# A minibinder against a Nocardioides acyl-CoA thioesterase

A phenylalanine projects from a helix of the target, an acyl-CoA thioesterase from unclassified Nocardioides, into a site shared with a neighbouring strand. The starting design, an 80-residue minibinder, lays its first helix across this site and pairs its third strand with the target's. All structures and binding effects here are computed, and none has been tested by experiment.

Target sequence (possibly one domain): MSDTAPLHQLEFRLSYADTDPAGILYYAAWFPWMERLQSEWFWMNGLRQDQLAAEHGFWSVTCHTECDYLVPVGLFDHIRAELRVGRVGRRSFDMLHHLVRTEDQRLVGRGLIRVVTVTPSGESTPIPDLLRRHLDAWVQGHPLPADVSP

Starting binder: MPRRLRFDLQHAQLEVAVEVLQQAEAEEGDDFFRSSRRRTFEFELEDDNGEEIVFFVRIDREGNRLIIDMSPDNLFDRDD

Here is the predicted structure of the unmutated complex.
């Protein structure tokens, strides 16, 4: 992967909440971590997801998710989850998640979350400028500063 | 039996994906994730006015990749 710093990252250790009784990752366990990572990024930039419609007239809606399970992981493995921007379209964009086991720096999982911006009535809309500026800045290597700490 | 979960429209969509996966596993058994068979589930959302919106979630698997699509009647299937 690129040396470009991610938009945001989290580190955590897999626990019994993330694994089945055999100590192997429960396959849905990545999704709550990816959601938390995205939510923190929005929060840090003044884009409270629960207030987007009221404050800015749009929603962010997940329409497509891919999750690659590249290397088996298990109980107490230490993970760094990194958030990056992928494709930025007119009405949708991709957020890329890299899940790295820090003990050996292996990429153990990869997520692609496609987000569509919609009006309050649910129709797709061009990505609003306040959101697009953050995405474009990161893609161009000049990420905008966060509004608040995580 | 219909699979119905109720969420506000502002509910985090990735949490819906987790609920769908958990319900699919409960219905299909422990081997669901290893199957390459596509599954479709219905979900019910409630907007700010209390009106119900039904949408579909499709779960597919390609090797070591899990794919989840969510849309009301394929609203999100179109290319831009």
């Amino acid at each position: 992967m690129s040396d470009t710093a991610p938009l945001h990252q989290l580190e955590f250790r897999l626990s019994y909440a993330d694994t089945d009784p055999a100590g192997i990752l429960y396959y849905a366990a990545w999704f709550p971590w990816m959601e938390r990572l995205q939510s923190e990024w929005f929060w840090m930039n003044g884009l409270r997801q629960d207030q987007l419609a009221a404050e800015h007239g749009f929603w962010s809606v997940t329409c497509h998710t891919e999750c690659d399970y590249l290397v088996p992981v298990g109980l107490f493995d230490h993970i760094r989850a990194e958030l990056r921007v992928g494709r930025v379209g007119r009405r949708s964009f991709d957020m890329l998640h890299h899940l790295v086991r820090t003990e050996d720096q292996r990429l153990v999982g990869r997520g692609l979350i496609r987000v569509v911006t919609v009006t309050p009535s649910g129709e797709s809309t061009p990505i609003p400028d306040l959101l697009r500026r953050h995405l474009d800045a990161w893609v161009q290597g000049h990420p905008l500063p966060a509004d608040v700490s995580p | 039996m219909p699979r119905r979960l109720r969420f506000d429209l502002q509910h985090a969509q990735l949490e819906v994906a987790v609920e769908v996966l958990q319900q699919a596993e409960a219905e299909e058994g422990d081997d669901f994730f290893r199957s390459s068979r596509r599954r479709t589930f219905e979900f019910e959302l409630e907007d700010d006015n209390g009106e119900e919106i039904v949408f579909f979630v499709r779960i597919d698997r390609e090797g070591n990749r899990l794919i989840i699509d969510m849309s009301p009647d394929n609203l999100f299937d179109r290319d831009d």

Each variant mutates the incumbent, the best binder so far.

## The first helix and the flanking loops

Problem. Briefly: what does Leu14→Arg do to predicted binding?

Solution. It impairs it, and the starting design stays. In the binder's first helix, Leu14 rests against target Glu35. Arginine keeps that contact but forms no salt bridge, and the binder shifts, losing contact with target Trp59 and Tyr69. A long, charged side chain probably fits here less well than leucine.

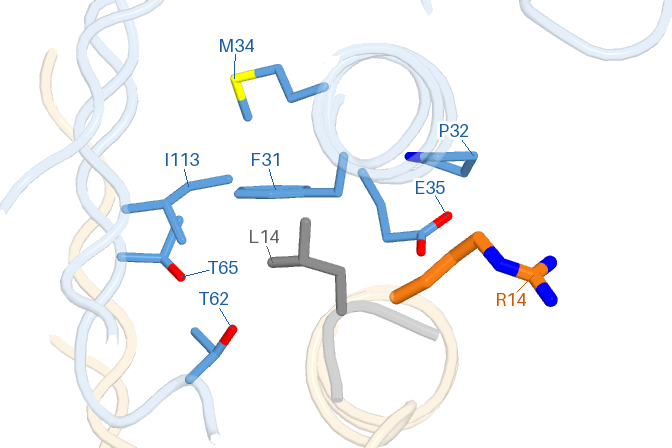
Leu14→Arg near target Phe31, Pro32 and Glu35, with the old side chain gray, the new one orange and target residues blue. Each close-up shows one of several predicted models, with close polar atoms joined by dashes; the discussion ignores those that don't recur across predictions.

Problem. Are Phe7→Pro and Leu9→Val expected to let the binder engage the target more strongly?

Solution. Yes, more strongly, and this variant becomes the incumbent. Binder Phe7, just before the first helix, has no lasting contact, whereas proline meets target Trp59, as binder Leu5 now does. Val9 gives up leucine's contact with Trp59 and only grazes target Ser60 and Val61. Farther off, binder Phe32 reaches target Tyr27. Proline's ring may suit the flat tryptophan, but neither mutation is tested alone.

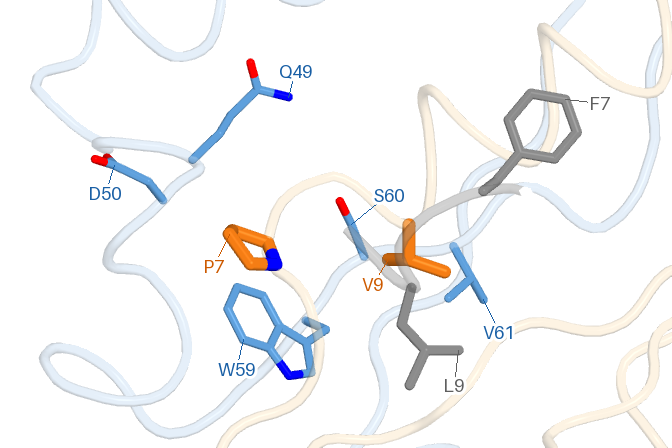
Phe7→Pro and Leu9→Val near target Trp59, Ser60 and Val61, with the old binder laid onto the new pose.

Problem. Is the predicted effect of Leu75→Lys and Phe76→Tyr on affinity positive, negative or null?

Solution. Negative, so both are dropped. In the binder's tail, Leu75 brushes target Gly122, and Phe76 lies against target Val61, Val118, Gly122 and Glu123. Neither replacement holds a contact, and the binder moves. More polar side chains may be harder to bury against this partly hydrophobic patch.

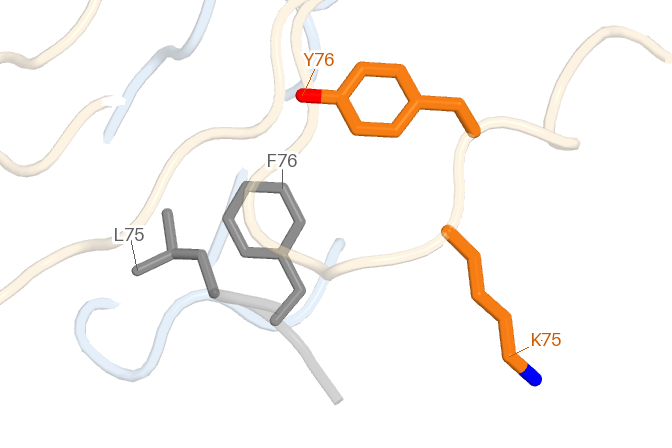
Leu75→Lys and Phe76→Tyr, with the old binder laid onto the new pose and no target residue close enough to draw.

Problem. In the computational model, does Leu21→Ile tighten or loosen the complex?

Solution. It tightens the complex, giving a new incumbent. Leucine in the binder's first helix touches target Ala28 and Phe31, and isoleucine keeps these while adding Tyr27. The two side chains are isomers, so shape is the likely cause: branching nearer the backbone seems to fit better between the aromatic rings.

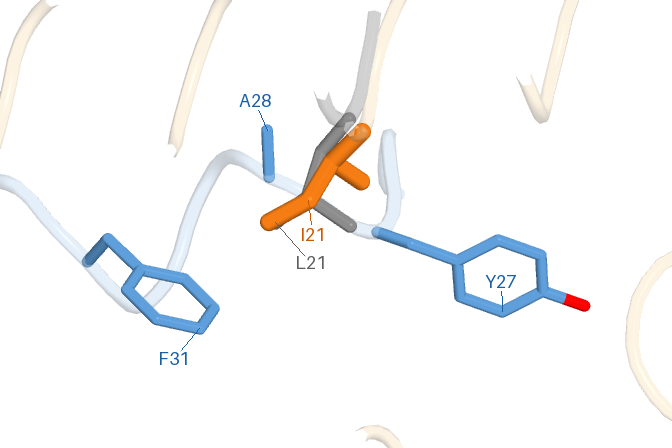
Leu21→Ile beside target Tyr27, Ala28 and Phe31.

## The paired strand and nearby positions

Problem. Briefly: what do Met70→Leu and Phe76→Gly do to predicted binding?

Solution. They impair it greatly, and the incumbent stands. Leu70, in the binder's third strand, keeps methionine's backbone hydrogen bonding with target Cys63 and also nestles against that residue. Glycine, however, gives up the contacts of binder Phe76 with target Val61, Cys63, Val116 and Val118. Uncovering this hydrophobic patch is a plausible cost, though the leucine cannot be cleared of blame.

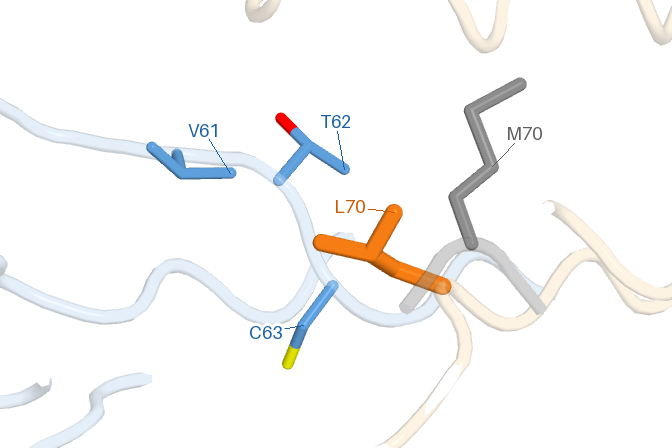
Met70→Leu beside target Val61, Thr62 and Cys63.

Problem. Are Val9→Ala and Arg65→Lys expected to let the binder engage the target more strongly?

Solution. No, far less strongly, and neither is kept. Binder Val9 sits against target Val61 in the incumbent, a contact that the shorter alanine loses. In the binder's third strand, lysine preserves arginine's salt bridges to target Glu66 and Asp68 and is no longer close to the like-charged target Arg110, but it packs less against Glu66. Since the charge pairing survives, lost packing at either position is the likelier explanation.

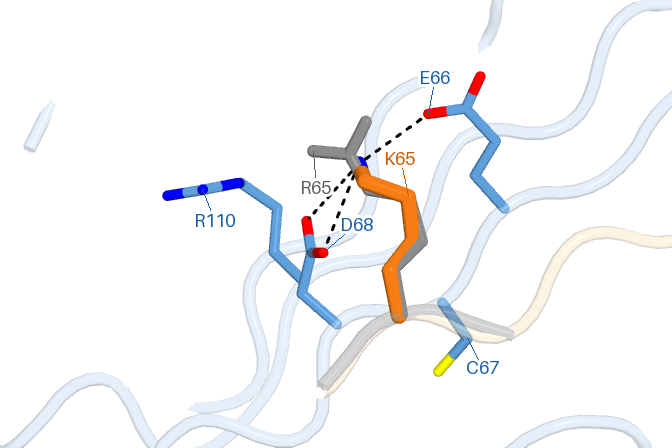
Arg65→Lys near target Glu66, Asp68 and Arg110.

## Around the target's Tyr27 and Phe31

Problem. Is the predicted effect of Phe32→Tyr on affinity positive, negative or null?

Solution. Strongly negative, so phenylalanine stays. From a binder loop, Phe32 leans on target Tyr27, while tyrosine finds no stable partner. Contacts from binder Leu5, Gln10 and Gln13 also lapse. The added hydroxyl may lack room or a hydrogen-bonding partner, unsettling the wider interface.

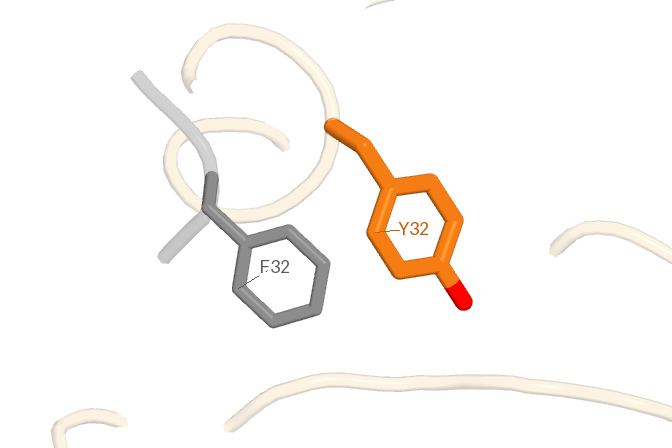
Phe32→Tyr, with the old binder laid onto the new pose and no target residue close enough to draw.

Problem. In the computational model, do Arg4→His and Ile21→Leu tighten or loosen the complex?

Solution. They loosen it greatly and are discarded. Near the binder's N terminus, Arg4 only skims target Ala53 and Pro120, and histidine skims Pro120 alone. Leu21 loses target Tyr27, while binder Phe32 and Phe33 let go of target Tyr27 and Tyr69, respectively. The earlier gain from isoleucine points to position 21, though histidine may contribute.

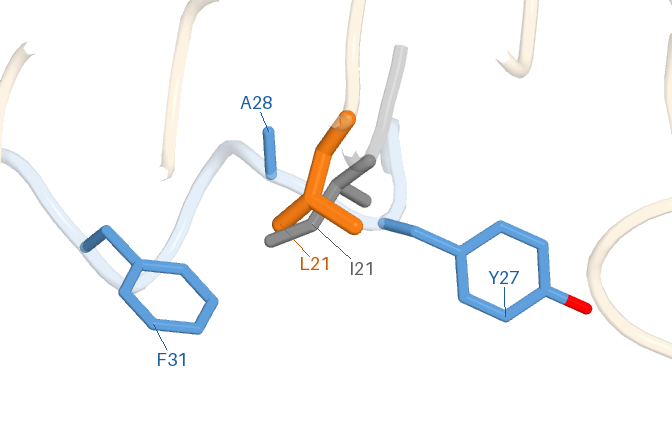
Ile21→Leu beside target Tyr27, Ala28 and Phe31.

Problem. Briefly: what do Ile59→Leu and Leu75→Val do to predicted binding?

Solution. They improve it, and both pass into the new incumbent. Position 59, in the binder's second strand, makes no persistent target contact either way. Val75 loses leucine's faint contact with target Gly122 and Glu123. Elsewhere, binder His11 comes against target Glu35, and binder Asn64 loses a hydrogen bond to target Tyr69. The mutated residues' own contacts do not explain the gain.

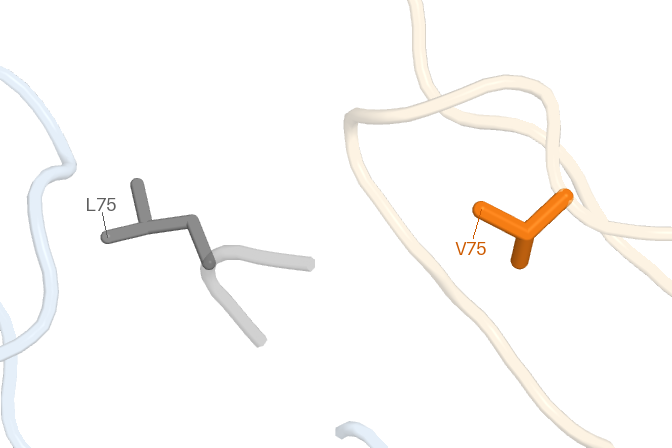
Leu75→Val, with the old binder laid onto the new pose and no target residue close enough to draw.

Problem. Is Ile21→Leu by itself expected to let the binder engage the target more strongly?

Solution. No, far less strongly, so isoleucine remains. Leucine again touches target Ala28 and Phe31 but misses Tyr27. Along the same binder helix, Val9 leaves target Val61 and His11 loses its hydrogen bond to target Glu35. This variant isolates position 21 and suggests that its shape helps seat the whole helix.

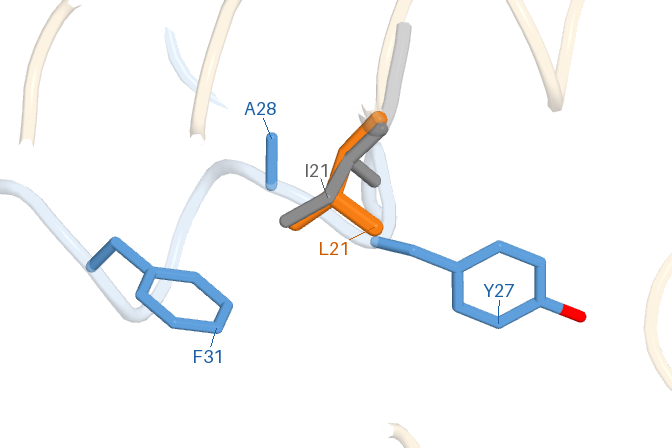
Ile21→Leu near target Tyr27, Ala28 and Phe31.

## Where the binder's helix crosses the site

Problem. Is the predicted effect of Gln10→Phe and Ile68→Val on affinity positive, negative or null?

Solution. Strongly negative, and the incumbent holds. Binder Gln10 hydrogen-bonds to target Ser60 and Thr62. Phenylalanine cannot, and instead presses against target Glu35, Gln38, Thr62 and Ile113. Val68 retains isoleucine's contact with target Phe31 and its backbone pairing with target Thr65. The binder shifts, and its Leu5 releases target Trp59 and Pro120. The new packing apparently fails to repay these losses.

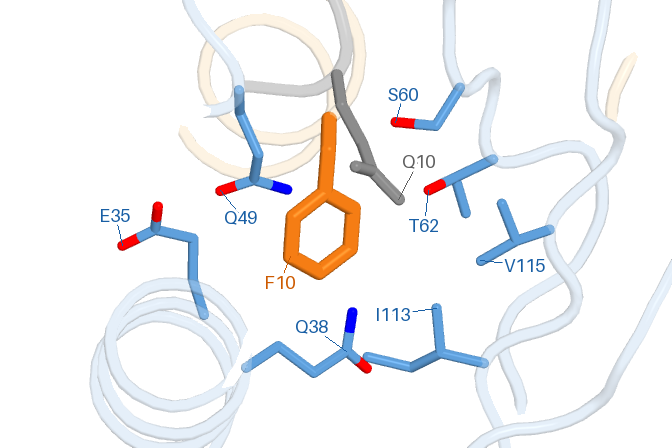
Gln10→Phe among target Glu35, Gln38, Ser60, Thr62 and Ile113.

Problem. In the computational model, do Gln10→Phe and Phe76→Gly tighten or loosen the complex?

Solution. They loosen it greatly, and neither is carried forward. Binder Phe10 forfeits glutamine's hydrogen bonds and only brushes target Glu35, Thr62 and Ile113, while binder Leu5 again leaves target Trp59. Binder Phe76 has no firm contact in this incumbent, nor does glycine. Suspicion falls on position 10, although its mutation is never isolated.

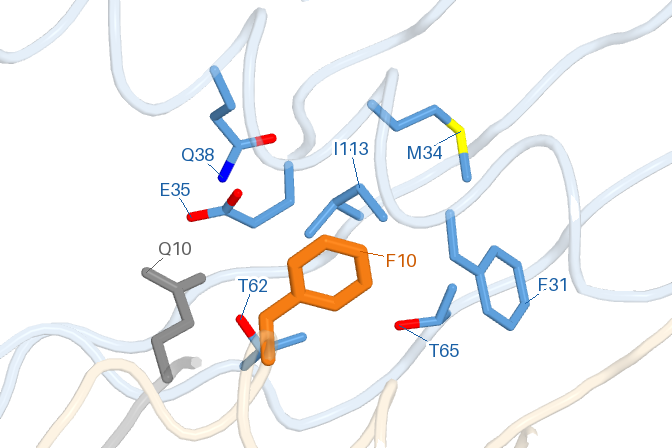
Gln10→Phe near target Glu35, Thr62 and Ile113.

Problem. Briefly: what do Ile21→Leu and Glu51→Arg do to predicted binding?

Solution. They impair it greatly, leaving the incumbent unchanged. Position 51, in the binder's second strand, stays clear of the target with either charge. Leu21 reaches target Tyr27 and Ala28 this time but loses Phe31, and the binder is displaced. Leucine thus seems to reach one aromatic ring or the other, where isoleucine spans both. Any cost of the charge reversal cannot be separated out.

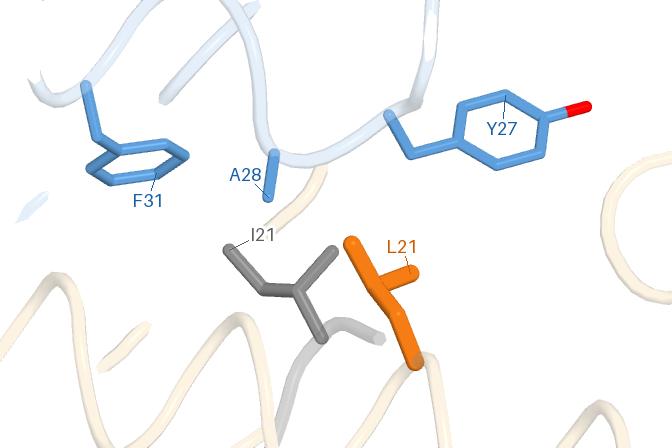
Ile21→Leu next to target Tyr27, Ala28 and Phe31.

Problem. Are Leu5→Ile and Leu14→His expected to let the binder engage the target more strongly?

Solution. No, far less strongly, and both leucines stay. Binder Leu5 lies against target Trp59 and Gly122, with its backbone hydrogen-bonded to Trp59 and Pro120. Isoleucine merely grazes Gly122. Binder His14 trades leucine's contacts with target Phe31 and Glu35 for target Pro32. Branching near the backbone may be awkward at position 5, but either mutation could be responsible.

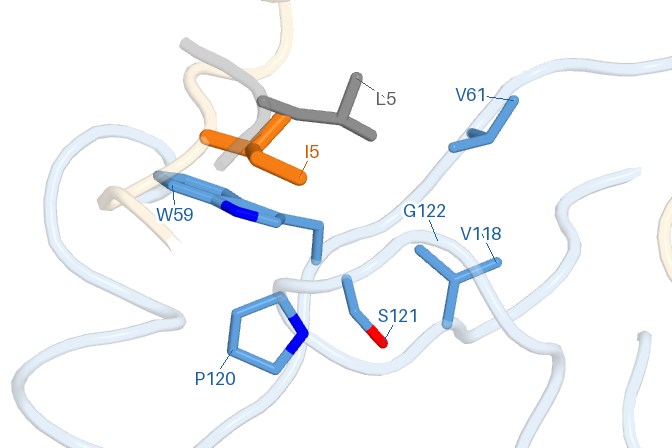
Leu5→Ile near target Trp59, Pro120 and Gly122.

Problem. Is the predicted effect of Leu14→His and Ile67→Val on affinity positive, negative or null?

Solution. Negative, so the incumbent is retained. Here binder His14 keeps leucine's contacts with target Phe31 and Glu35 and even hydrogen-bonds to the backbone of Phe31. Binder position 67 only skims target His64, Thr65 and Glu66 with either residue. The contacts do not explain the loss, but a cost for burying polar atoms at position 14 would fit the results with both histidine and arginine.

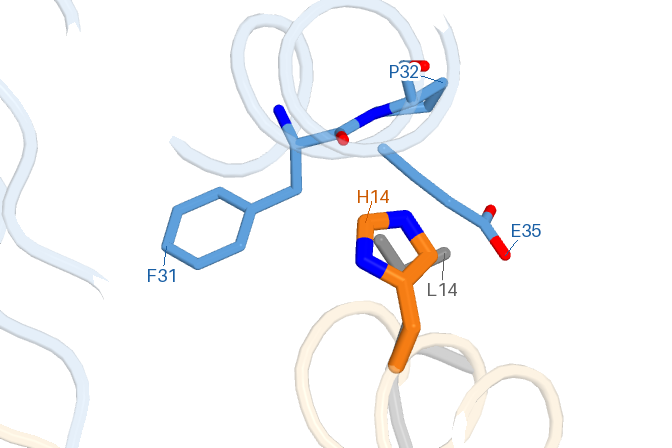
Leu14→His beside target Phe31, Pro32 and Glu35.

Problem. In the computational model, does His11→Asp tighten or loosen the complex?

Solution. It loosens the complex, and histidine stays. Binder His11 rests against target Glu35 and hydrogen-bonds to it. Aspartate loses both interactions, probably because it is shorter and repelled by the glutamate's negative charge. Neighbouring binder Gln10 also changes partners, losing target Thr62 and gaining Gln49.

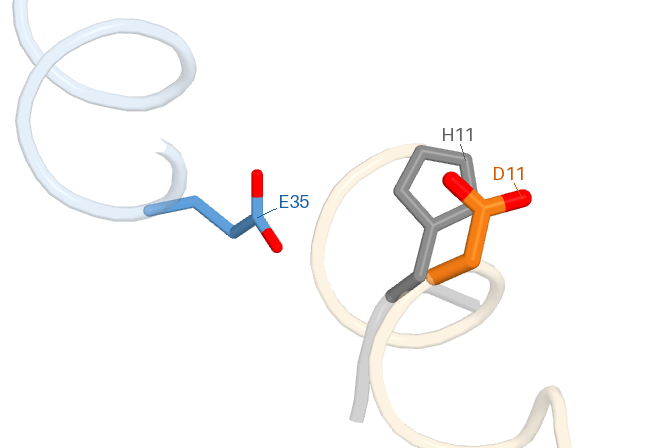
His11→Asp near target Glu35.

## The whole interface

The best design carries Phe7→Pro, Leu9→Val, Leu21→Ile, Ile59→Leu and Leu75→Val. It is predicted to bind far better than the start, and its interface is modelled with confidence.

Final binder: MPRRLRPDVQHAQLEVAVEVIQQAEAEEGDDFFRSSRRRTFEFELEDDNGEEIVFFVRLDREGNRLIIDMSPDNVFDRDD

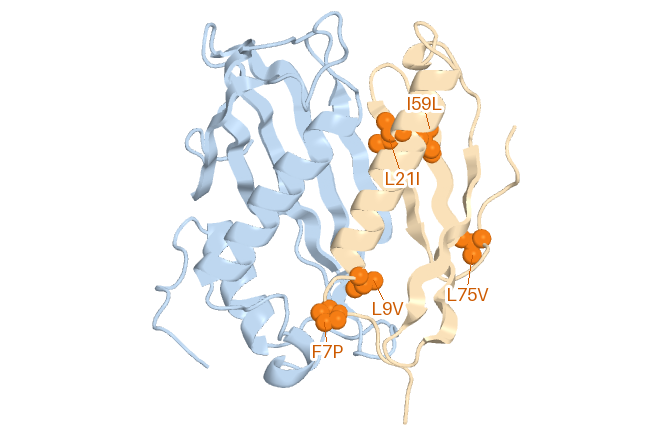
The final complex, with the target pale blue, the binder pale orange and side chains that differ from the start shown as orange spheres.

The predictions favor closely fitted hydrophobic side chains around target Tyr27, Ala28 and Phe31: isoleucine at binder position 21, phenylalanine at 32 and leucine at 14. Around target Trp59 and Val61, they favor binder Leu5, Pro7 and Val9, though these are tested only in paired mutations.

The favored polar contacts run from binder Gln10 to target Ser60 and Thr62, and from binder His11 to target Glu35. The binder's third strand and the loop before it pair with the target's backbone from Cys63 to Tyr69, while binder Arg65 bridges to target Glu66 and Asp68.

On the binder, the predictions argue most directly against leucine at 21, tyrosine at 32, arginine at 14 and aspartate at 11. Less directly, they discourage phenylalanine at 10, histidine at 14 and replacing Phe76.